The nanobody lies across a mostly stranded face of its target, a DUF1488 family protein from Burkholderiales. This face mixes greasy patches with charged and polar residues, and nearby loops border it. The structures, contacts and outcomes on this page are all computed; they reflect how good the interface is predicted to be, and no experiment stands behind them.

Target sequence: MQFEECTEGPFRIYAGAVEAPLGEGYIAALVVRRIDDGTPRGAETFRDESLACGYRWGTARDAQFYAMRRARQIINRELSTNP

Starting nanobody: EVQLQASGGGFVQPGGSLRLSCAASGSILLLFGVGWFRQAPGKEREFVSAISFGSSSTSYYADSVKGRFTISRDNSKNTVYLQMNSLRAEDTATYYCAPWSSSYNGPFSGYWGQGTQVTVSS

In silico complex, binder last:
Amino acid sequence: MQFEECTEGPFRIYAGAVEAPLGEGYIAALVVRRIDDGTPRGAETFRDESLACGYRWGTARDAQFYAMRRARQIINRELSTNP
Amino acid sequence: EVQLQASGGGFVQPGGSLRLSCAASGSILLLFGVGWFRQAPGKEREFVSAISFGSSSTSYYADSVKGRFTISRDNSKNTVYLQMNSLRAEDTATYYCAPWSSSYNGPFSGYWGQGTQVTVSS
């Protein structure tokens, strides 16, 4: 599964896997933007290109799955605190 | 789905020039940098050049291409260019572009595509 943009409610999710240095697996990376704030591209709500403190996943798919799970947690928190 | 398309390759004599393009179908180039990589048959993929995200972008070059290649970005066209001058036989390879993380100086996985062939031969 390739990294791609997806939308969940008022949020845009960019979740992917970065090839780690020295061929040491994959790093989970995530950007979340909120697109209902009236700006053309929304506002960045979250960015971490080194999720789980830079944990190295064995496959790109596992890193991407983790990033998507994290994205949903972030979105749920944002909706709870800033509906 | 976001796709990066590398194009502009071809056959050229040593000393010649080519300009490669990396075009994106989404907003990925507005959020991340772009890295160019190349792979010759029987060799591992190697870094060529990268340009960081943002208005104060920074350009990076492998030592083997520094002074000969220039990377640039046109955000209005959602495209990154690699201008290749003074080409040598050693530059022959398939060239790929991928979104690039400056935090780890590495490419995002899964964006390699088909690439574009550059062949430098007399």

Residues are numbered sequentially along each chain, not by an antibody scheme.

In the starting design, the third loop (CDR3) does much of the work. F108 sits over the target's G16, V18 and A29. Its neighbors P107 and S109 run along the target strand, pairing backbone to backbone with E19 and A17. Y104 reaches P21, I27 and S50, with a hydrogen bond to S50, while S101 packs on V18 and bonds to E49. Y111 rests on F3. The first loop (CDR1) covers the other side of the site: S27 bonds to Y14, I28 touches F3, L31 packs on Y14 and R33, and F32 lies against F3, V31 and E49. Framework residues add V2 on E5, a salt bridge from R45 to E19, and W112, which packs on and bonds to E19.

Each design below is compared with the best design so far, and a mutation is carried forward only if it is predicted to improve on that.

## Design 1: G26→S

G26 opens CDR1, just before S27. It makes no steady contact with the target, so this mutation adds a small polar side chain at the rim of the interface.

Our model suggests that G26→S hinders recognition of the target. The starting design remains the best design so far. The variant's interface is not predicted clearly enough to assign contacts to S26, and since G26 had none to lose, the contacts do not explain the drop.

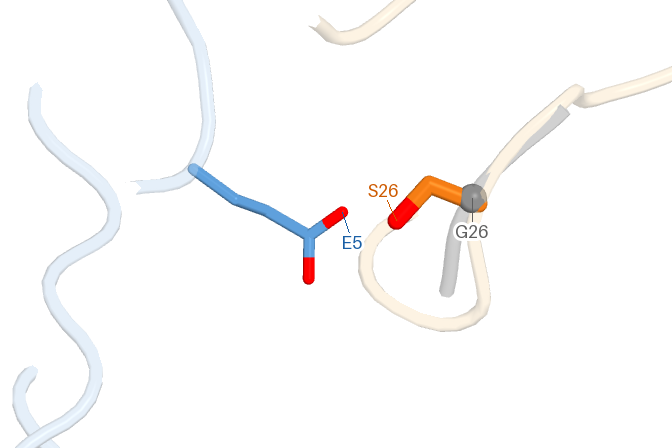
G26→S laid onto the earlier design's pose, with the old side chain in gray, the new one in orange and the target's E5 in blue. The close-ups each come from a single predicted structure, whose polar contacts are dashed; the discussion ignores those that don't recur across predictions.

## Design 2: P107→G

P107 is in CDR3, alongside the target's E19. Its backbone shares a hydrogen bond with the backbone of E19, and its ring packs on the same residue. Glycine could in principle keep the first contact but has no side chain for the second.

Mutant P107→G; the target binding is predicted to be diminished. The mutation is dropped. The model gives no reliable placement for G107. A likely reason is that glycine removes the packing surface and makes the loop more flexible.

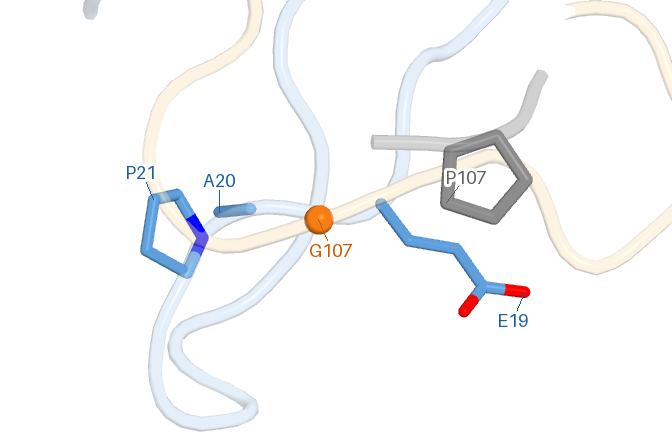
P107→G laid onto the earlier design's pose, with the target's E19, A20 and P21.

## Design 3: F108→G

F108 is next along CDR3 and packs on the target's G16, V18 and A29, a patch of small and greasy residues. The mutation takes away the whole aromatic ring.

The complex between the target and the F108→G variant is predicted to bind less tightly than the best design so far, which stays unchanged. No dependable contacts can be read for G108. The loss probably reflects the missing ring, since glycine has nothing to cover that nonpolar patch.

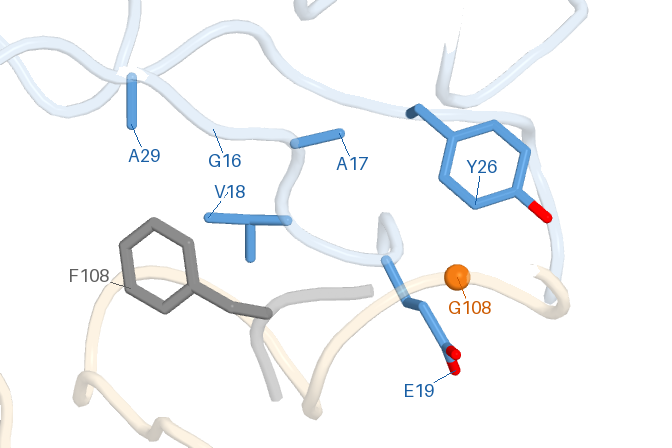
F108→G laid onto the earlier design's pose, with the target's G16, A17, V18, E19, Y26 and A29.

## Design 4: S103→K

S103 sits in CDR3 just before Y104 and only grazes the target's E49. Lysine is much longer and carries a positive charge, in a neighborhood that includes an acidic residue.

S103→K on the binder: predicted binding flat vs. the best design so far, so the mutation is not kept. K103 now packs on S50, with no charge pairing to E49 in the model. The new contact is probably too minor to matter.

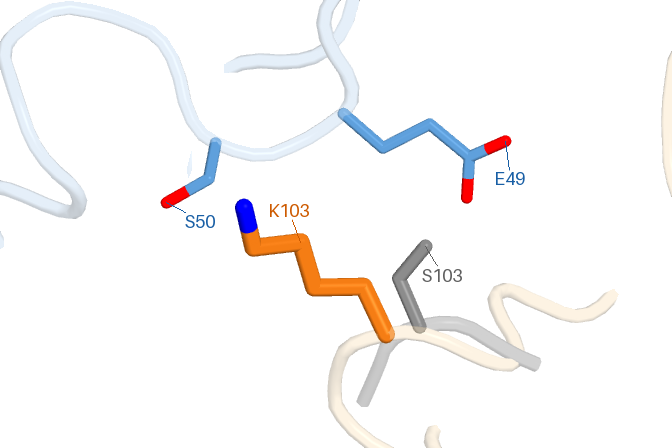
S103→K, with the target's E49 and S50.

## Design 5: S102→L

S102, one step earlier in CDR3, also has just a marginal contact with the target's E49. Leucine replaces a small polar side chain with a larger, greasy one.

The S102→L variant's predicted binding to the target underperforms the best design so far, and S102 stays. The model does not settle on a trustworthy position for L102. One plausible reason is that a greasy side chain gains little beside a charged residue such as E49.

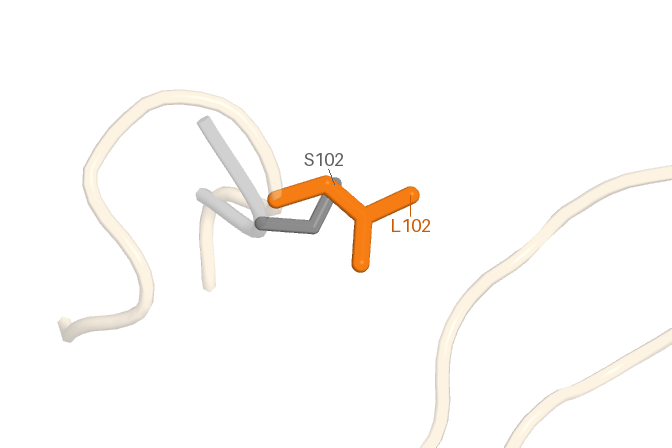
S102→L laid onto the earlier design's pose, with no target residue close enough to be drawn.

## Design 6: F32→R

F32, in CDR1, packs on the target's F3, V31 and E49. Arginine gives up the aromatic ring for a long, positively charged chain. It might pair with E49, but it would also have to sit near F3 and V31.

F32→R: a worse binder, by prediction. The mutation is not carried forward. The interface around R32 is too uncertain for its contacts to be read. The charge probably suits the greasy residues F3 and V31 poorly, and any attraction to E49 does not appear to make up for it.

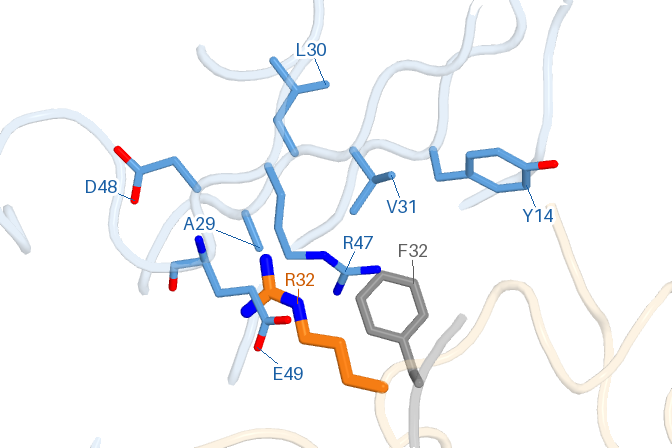
F32→R laid onto the earlier design's pose, with the target's Y14, A29, L30, V31, R47, D48 and E49.

## Design 7: L31→F

L31 is the CDR1 neighbor of F32. Its side chain packs on the target's Y14 and R33, and its backbone hydrogen-bonds to R47. Phenylalanine stays nonpolar but brings a larger, aromatic surface.

Our model suggests that L31→F enhances recognition of the target. This variant becomes the best design so far. F31 keeps Y14, R33 and the backbone bond to R47, and adds packing on R41. Elsewhere, F32 gains Y14 but loses E49, and F53 in the second loop (CDR2) now touches R47. The likely benefit is the wider aromatic surface, which can pack against both tyrosine and arginine side chains.

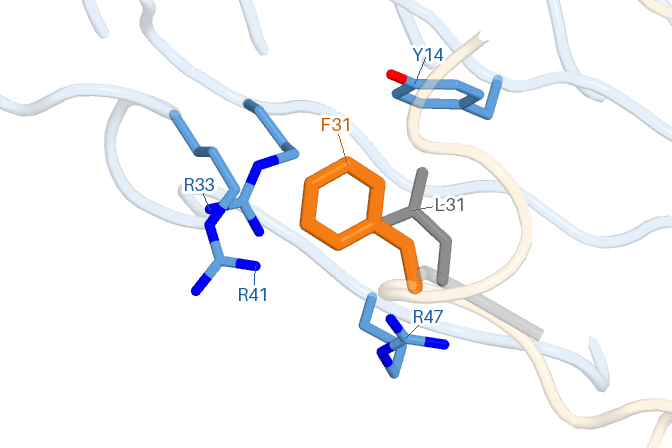
L31→F, with the target's Y14, R33, R41 and R47.

## Design 8: F108→Y

With F31 in place, F108 packs on the target's F3, G16, V18 and A29. Tyrosine keeps the ring and adds one hydroxyl group, so this is a much gentler change than the earlier glycine.

Mutant F108→Y; the target binding is predicted to be enhanced. The mutation is carried forward. Y108 holds all four packing contacts and gains a hydrogen bond to E49. That bond is the obvious candidate for the gain, as the packing list is otherwise the same.

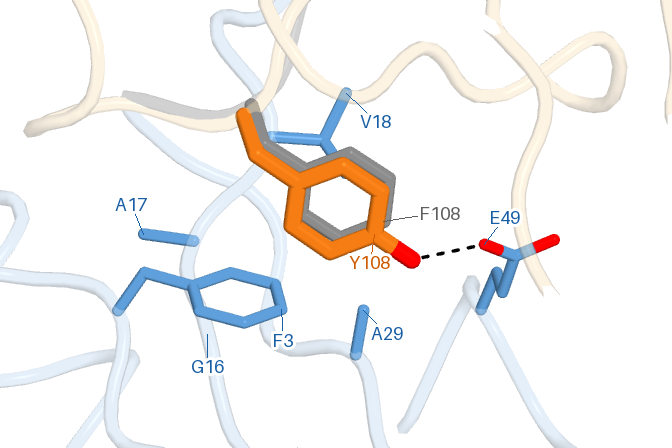
F108→Y, with the target's F3, G16, A17, V18, A29 and E49.

## Design 9: P107→G

This is the same substitution as before, now alongside F31 and Y108. P107 still pairs backbone to backbone with the target's E19 and packs on it.

The complex between the target and the P107→G variant is predicted to bind far less tightly than the best design so far, and proline stays. This time the contacts can be read: G107 keeps the backbone hydrogen bond to E19 but loses the packing. The backbone bond alone therefore does not seem to be enough, and the proline side chain probably matters as well.

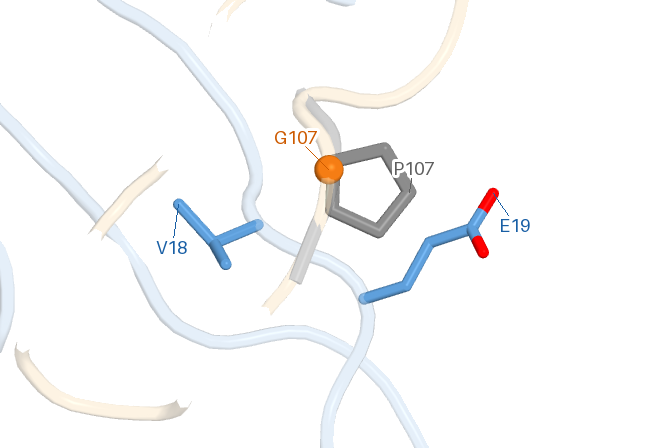
P107→G, with the target's V18 and E19.

## Design 10: Y111→F

Y111 is near the end of CDR3 and packs on the target's F3. The mutation removes its hydroxyl group and leaves the ring.

Y111→F on the binder: predicted binding up vs. the best design so far. It joins F31 and Y108 in the new best. F111 makes the same contact as before, packing on F3, so the contact list shows no gain. The tyrosine hydroxyl had no partner on the target, and a fully nonpolar ring may simply be a better match for F3.

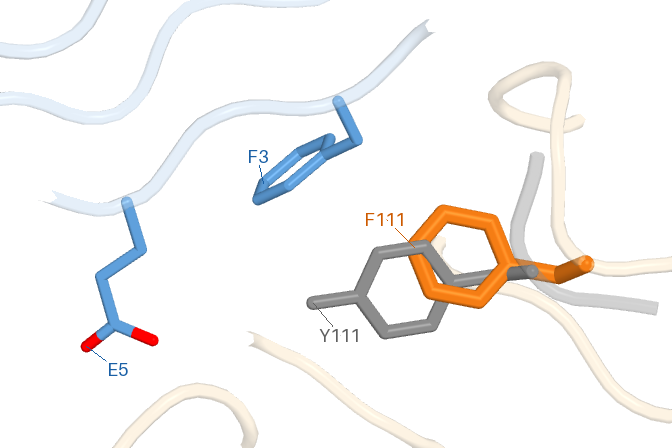
Y111→F, with the target's F3 and E5.

## Design 11: S103→V

S103 still only brushes against the target's E49. Where lysine was tried earlier, valine is now a compact, greasy alternative.

The S103→V variant's predicted binding to the target underperforms the best design so far, and S103 stays. V103 makes slight contact with E49 and S50, while V2 in the framework loses its packing on F3. Valine probably finds little to gain beside a charged and a polar residue.

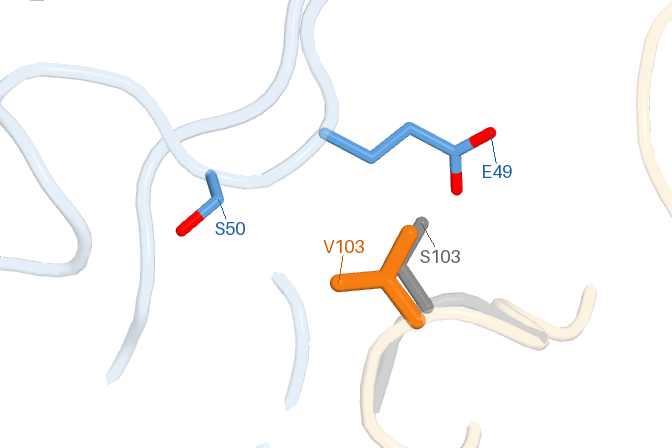
S103→V, with the target's E49 and S50.

## Design 12: F31→Q

F31 packs on the target's Y14, R33 and R41, and its backbone bonds to R47. Glutamine is polar and not aromatic, but it can form hydrogen bonds of its own.

F31→Q: a far worse binder, by prediction. Phenylalanine stays. Q31 still packs on Y14 and R33, forms a new hydrogen bond to R33 and keeps the backbone bond to R47, but it no longer reaches R41. F32 regains E49, and Y108 picks up A17. Even with these gains the design falls well behind, which suggests that the aromatic surface is worth more here than an added polar contact.

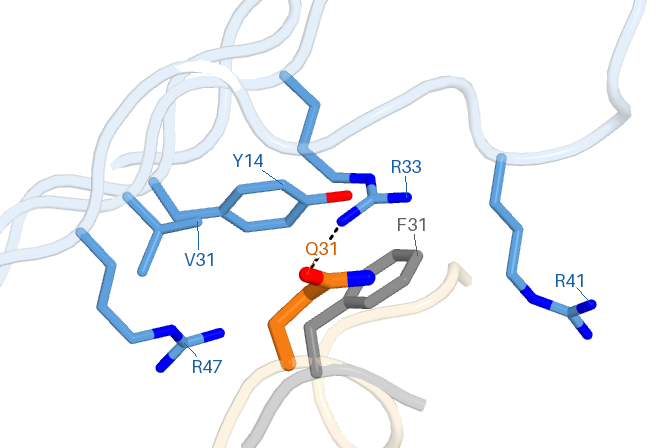
F31→Q, with the target's Y14, V31, R33, R41 and R47.

## Design 13: S109→G

S109 follows Y108 in CDR3. Its backbone pairs with the backbone of the target's A17, and it packs on Y26. Glycine can keep the pairing but offers no side chain.

Our model suggests that S109→G strongly hinders recognition of the target, and the mutation is dropped. G109 keeps the backbone bond to A17 and loses Y26. Y104 gains V18 and Y108 gains A17, without rescuing the design. The likely causes are the lost side chain and a looser backbone.

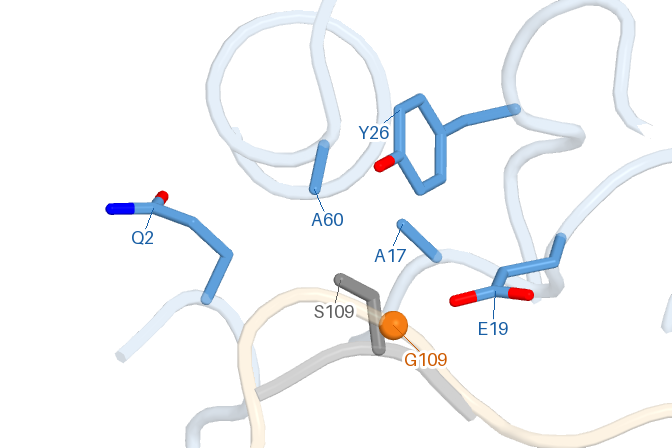
S109→G, with the target's Q2, A17, E19, Y26 and A60.

## Design 14: Y108→F

This mutation restores the original phenylalanine, now in the presence of F31 and F111. Y108 packs on the target's F3, G16, V18 and A29 and hydrogen-bonds to E49.

Mutant Y108→F; the target binding is predicted to be preserved. Y108 stays, since the reversal brings no improvement. F108 keeps all the packing and loses only the bond to E49. That bond thus appears to carry little weight in this background, which casts some doubt on how much it contributed earlier.

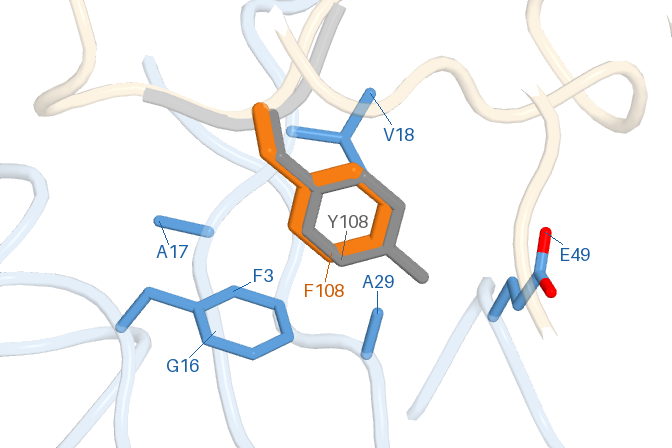
Y108→F, with the target's F3, G16, A17, V18, A29 and E49.

## Design 15: S109→Y

At S109, which packs on the target's Y26 and pairs with the backbone of A17, the change is now toward a large aromatic side chain.

The complex between the target and the S109→Y variant is predicted to bind about as tightly as the best design so far, so serine is kept. Y109 holds the backbone bond and packs on A17, Y26 and A60, while F111 gains Q2. In exchange, V2 loses both F3 and E5. The added surface and the lost framework contacts may roughly cancel out.

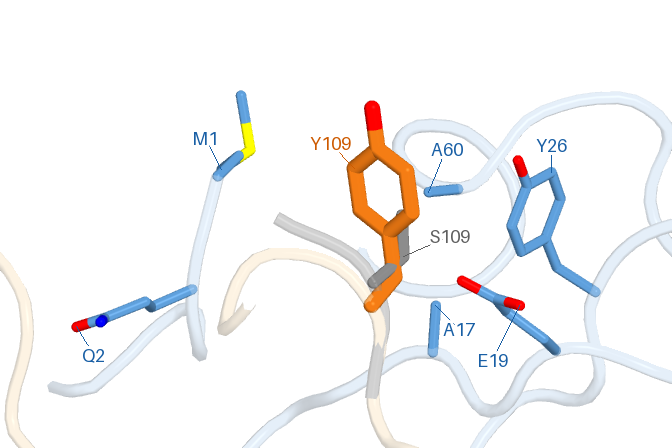
S109→Y, with the target's M1, Q2, A17, E19, Y26 and A60.

## Design 16: P107→G

The proline is replaced by glycine once more, with F31, Y108 and F111 all present. P107 has its usual two contacts with the target's E19: the backbone pairing and the packing.

P107→G on the binder: predicted binding far down vs. the best design so far. Proline stays again. No contacts can be assigned to G107 with confidence. As in the earlier backgrounds, the missing side chain and the extra flexibility are the likely problem.

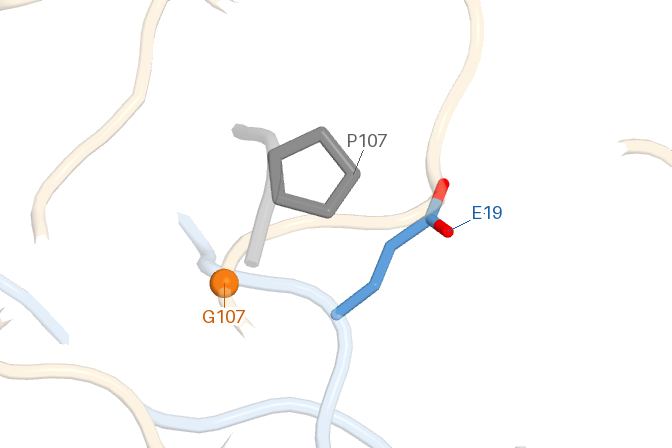
P107→G laid onto the earlier design's pose, with the target's E19.

## Design 17: S101→Y

S101, early in CDR3, packs on the target's V18. In the current best its starting hydrogen bond to E49 is absent. Tyrosine adds a large ring at a place held by a small side chain.

The S101→Y variant's predicted binding to the target falls far short of the best design so far, and S101 is kept. The model cannot place Y101 reliably. The ring is probably too bulky for the space that serine fills.

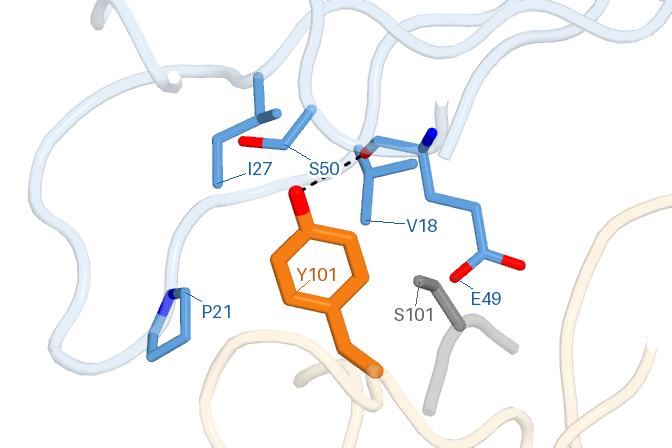
S101→Y, with the target's V18, P21, I27, E49 and S50.

## Design 18: S109→A

S109 again starts with its packing on the target's Y26 and its backbone bond to A17. Alanine is about the same size as serine but has no hydroxyl group.

S109→A: a better binder, by prediction. The mutation is carried forward. A109 keeps Y26 and the bond to A17 and adds packing on Q2, while S101 now packs on E49. A small nonpolar side chain probably suits this spot because serine's hydroxyl had no partner on the target.

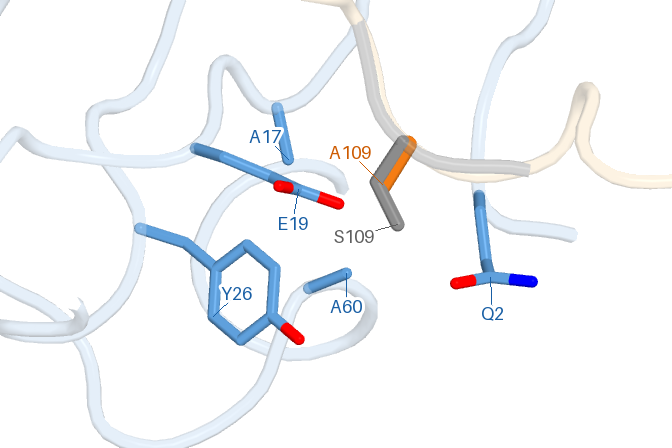
S109→A, with the target's Q2, A17, E19, Y26 and A60.

## The final design

The best design overall carries L31→F/F108→Y/Y111→F/S109→A, and its predicted binding is far better than that of the starting design. The interface is modelled with confidence. It keeps the R45 salt bridge to E19 and the Y104 contacts with P21, I27 and S50, and S101 again bonds to E49.

Final nanobody: EVQLQASGGGFVQPGGSLRLSCAASGSILLFFGVGWFRQAPGKEREFVSAISFGSSSTSYYADSVKGRFTISRDNSKNTVYLQMNSLRAEDTATYYCAPWSSSYNGPYAGFWGQGTQVTVSS

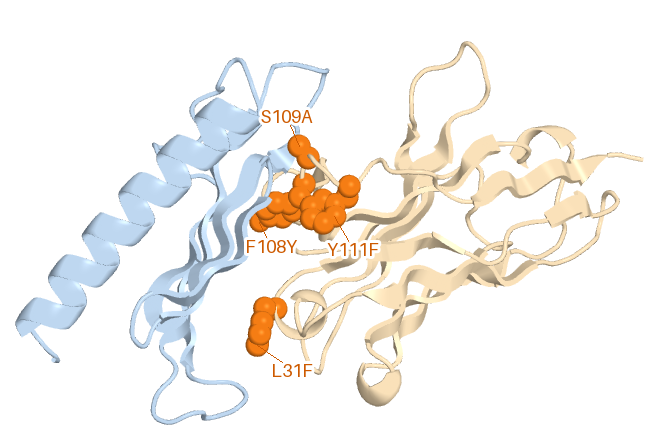
The whole final complex, with the target in pale blue, the binder in pale orange and the side chains that differ from the start as orange spheres.

## What this target wants from a binder

The predictions favor an aromatic side chain at position 31, where it can lie against the target's Y14 and R33. Phenylalanine does better than leucine and much better than glutamine, even though glutamine gains a hydrogen bond. Position 32 also favors an aromatic residue over a charged one, near F3 and V31.

Position 108 needs a ring to cover F3, G16, V18 and A29. Glycine fails there. Tyrosine improves on phenylalanine in one background and only equals it in another, so the value of its bond to E49 remains open. At position 111, against F3, phenylalanine is favored over tyrosine.

The stretch that runs along the target strand needs side chains as well as backbone pairing. Proline at 107 beats glycine in every background tried. At 109, alanine is favored, serine and tyrosine come out about level with each other, and glycine is much worse.

The CDR3 residues near E49 and S50 call for restraint. Serine is the safe choice at 101 and 102, where a bulky tyrosine and a greasy leucine respectively do worse. Position 103 tolerates lysine but not valine. Position 26 is best left as glycine, though the contacts do not show why.

Overall, the predictions favor aromatic rings over the greasy center and small side chains where space is tight. They speak against glycine in the strand-pairing stretch, and against giving up aromatic packing for a new polar contact.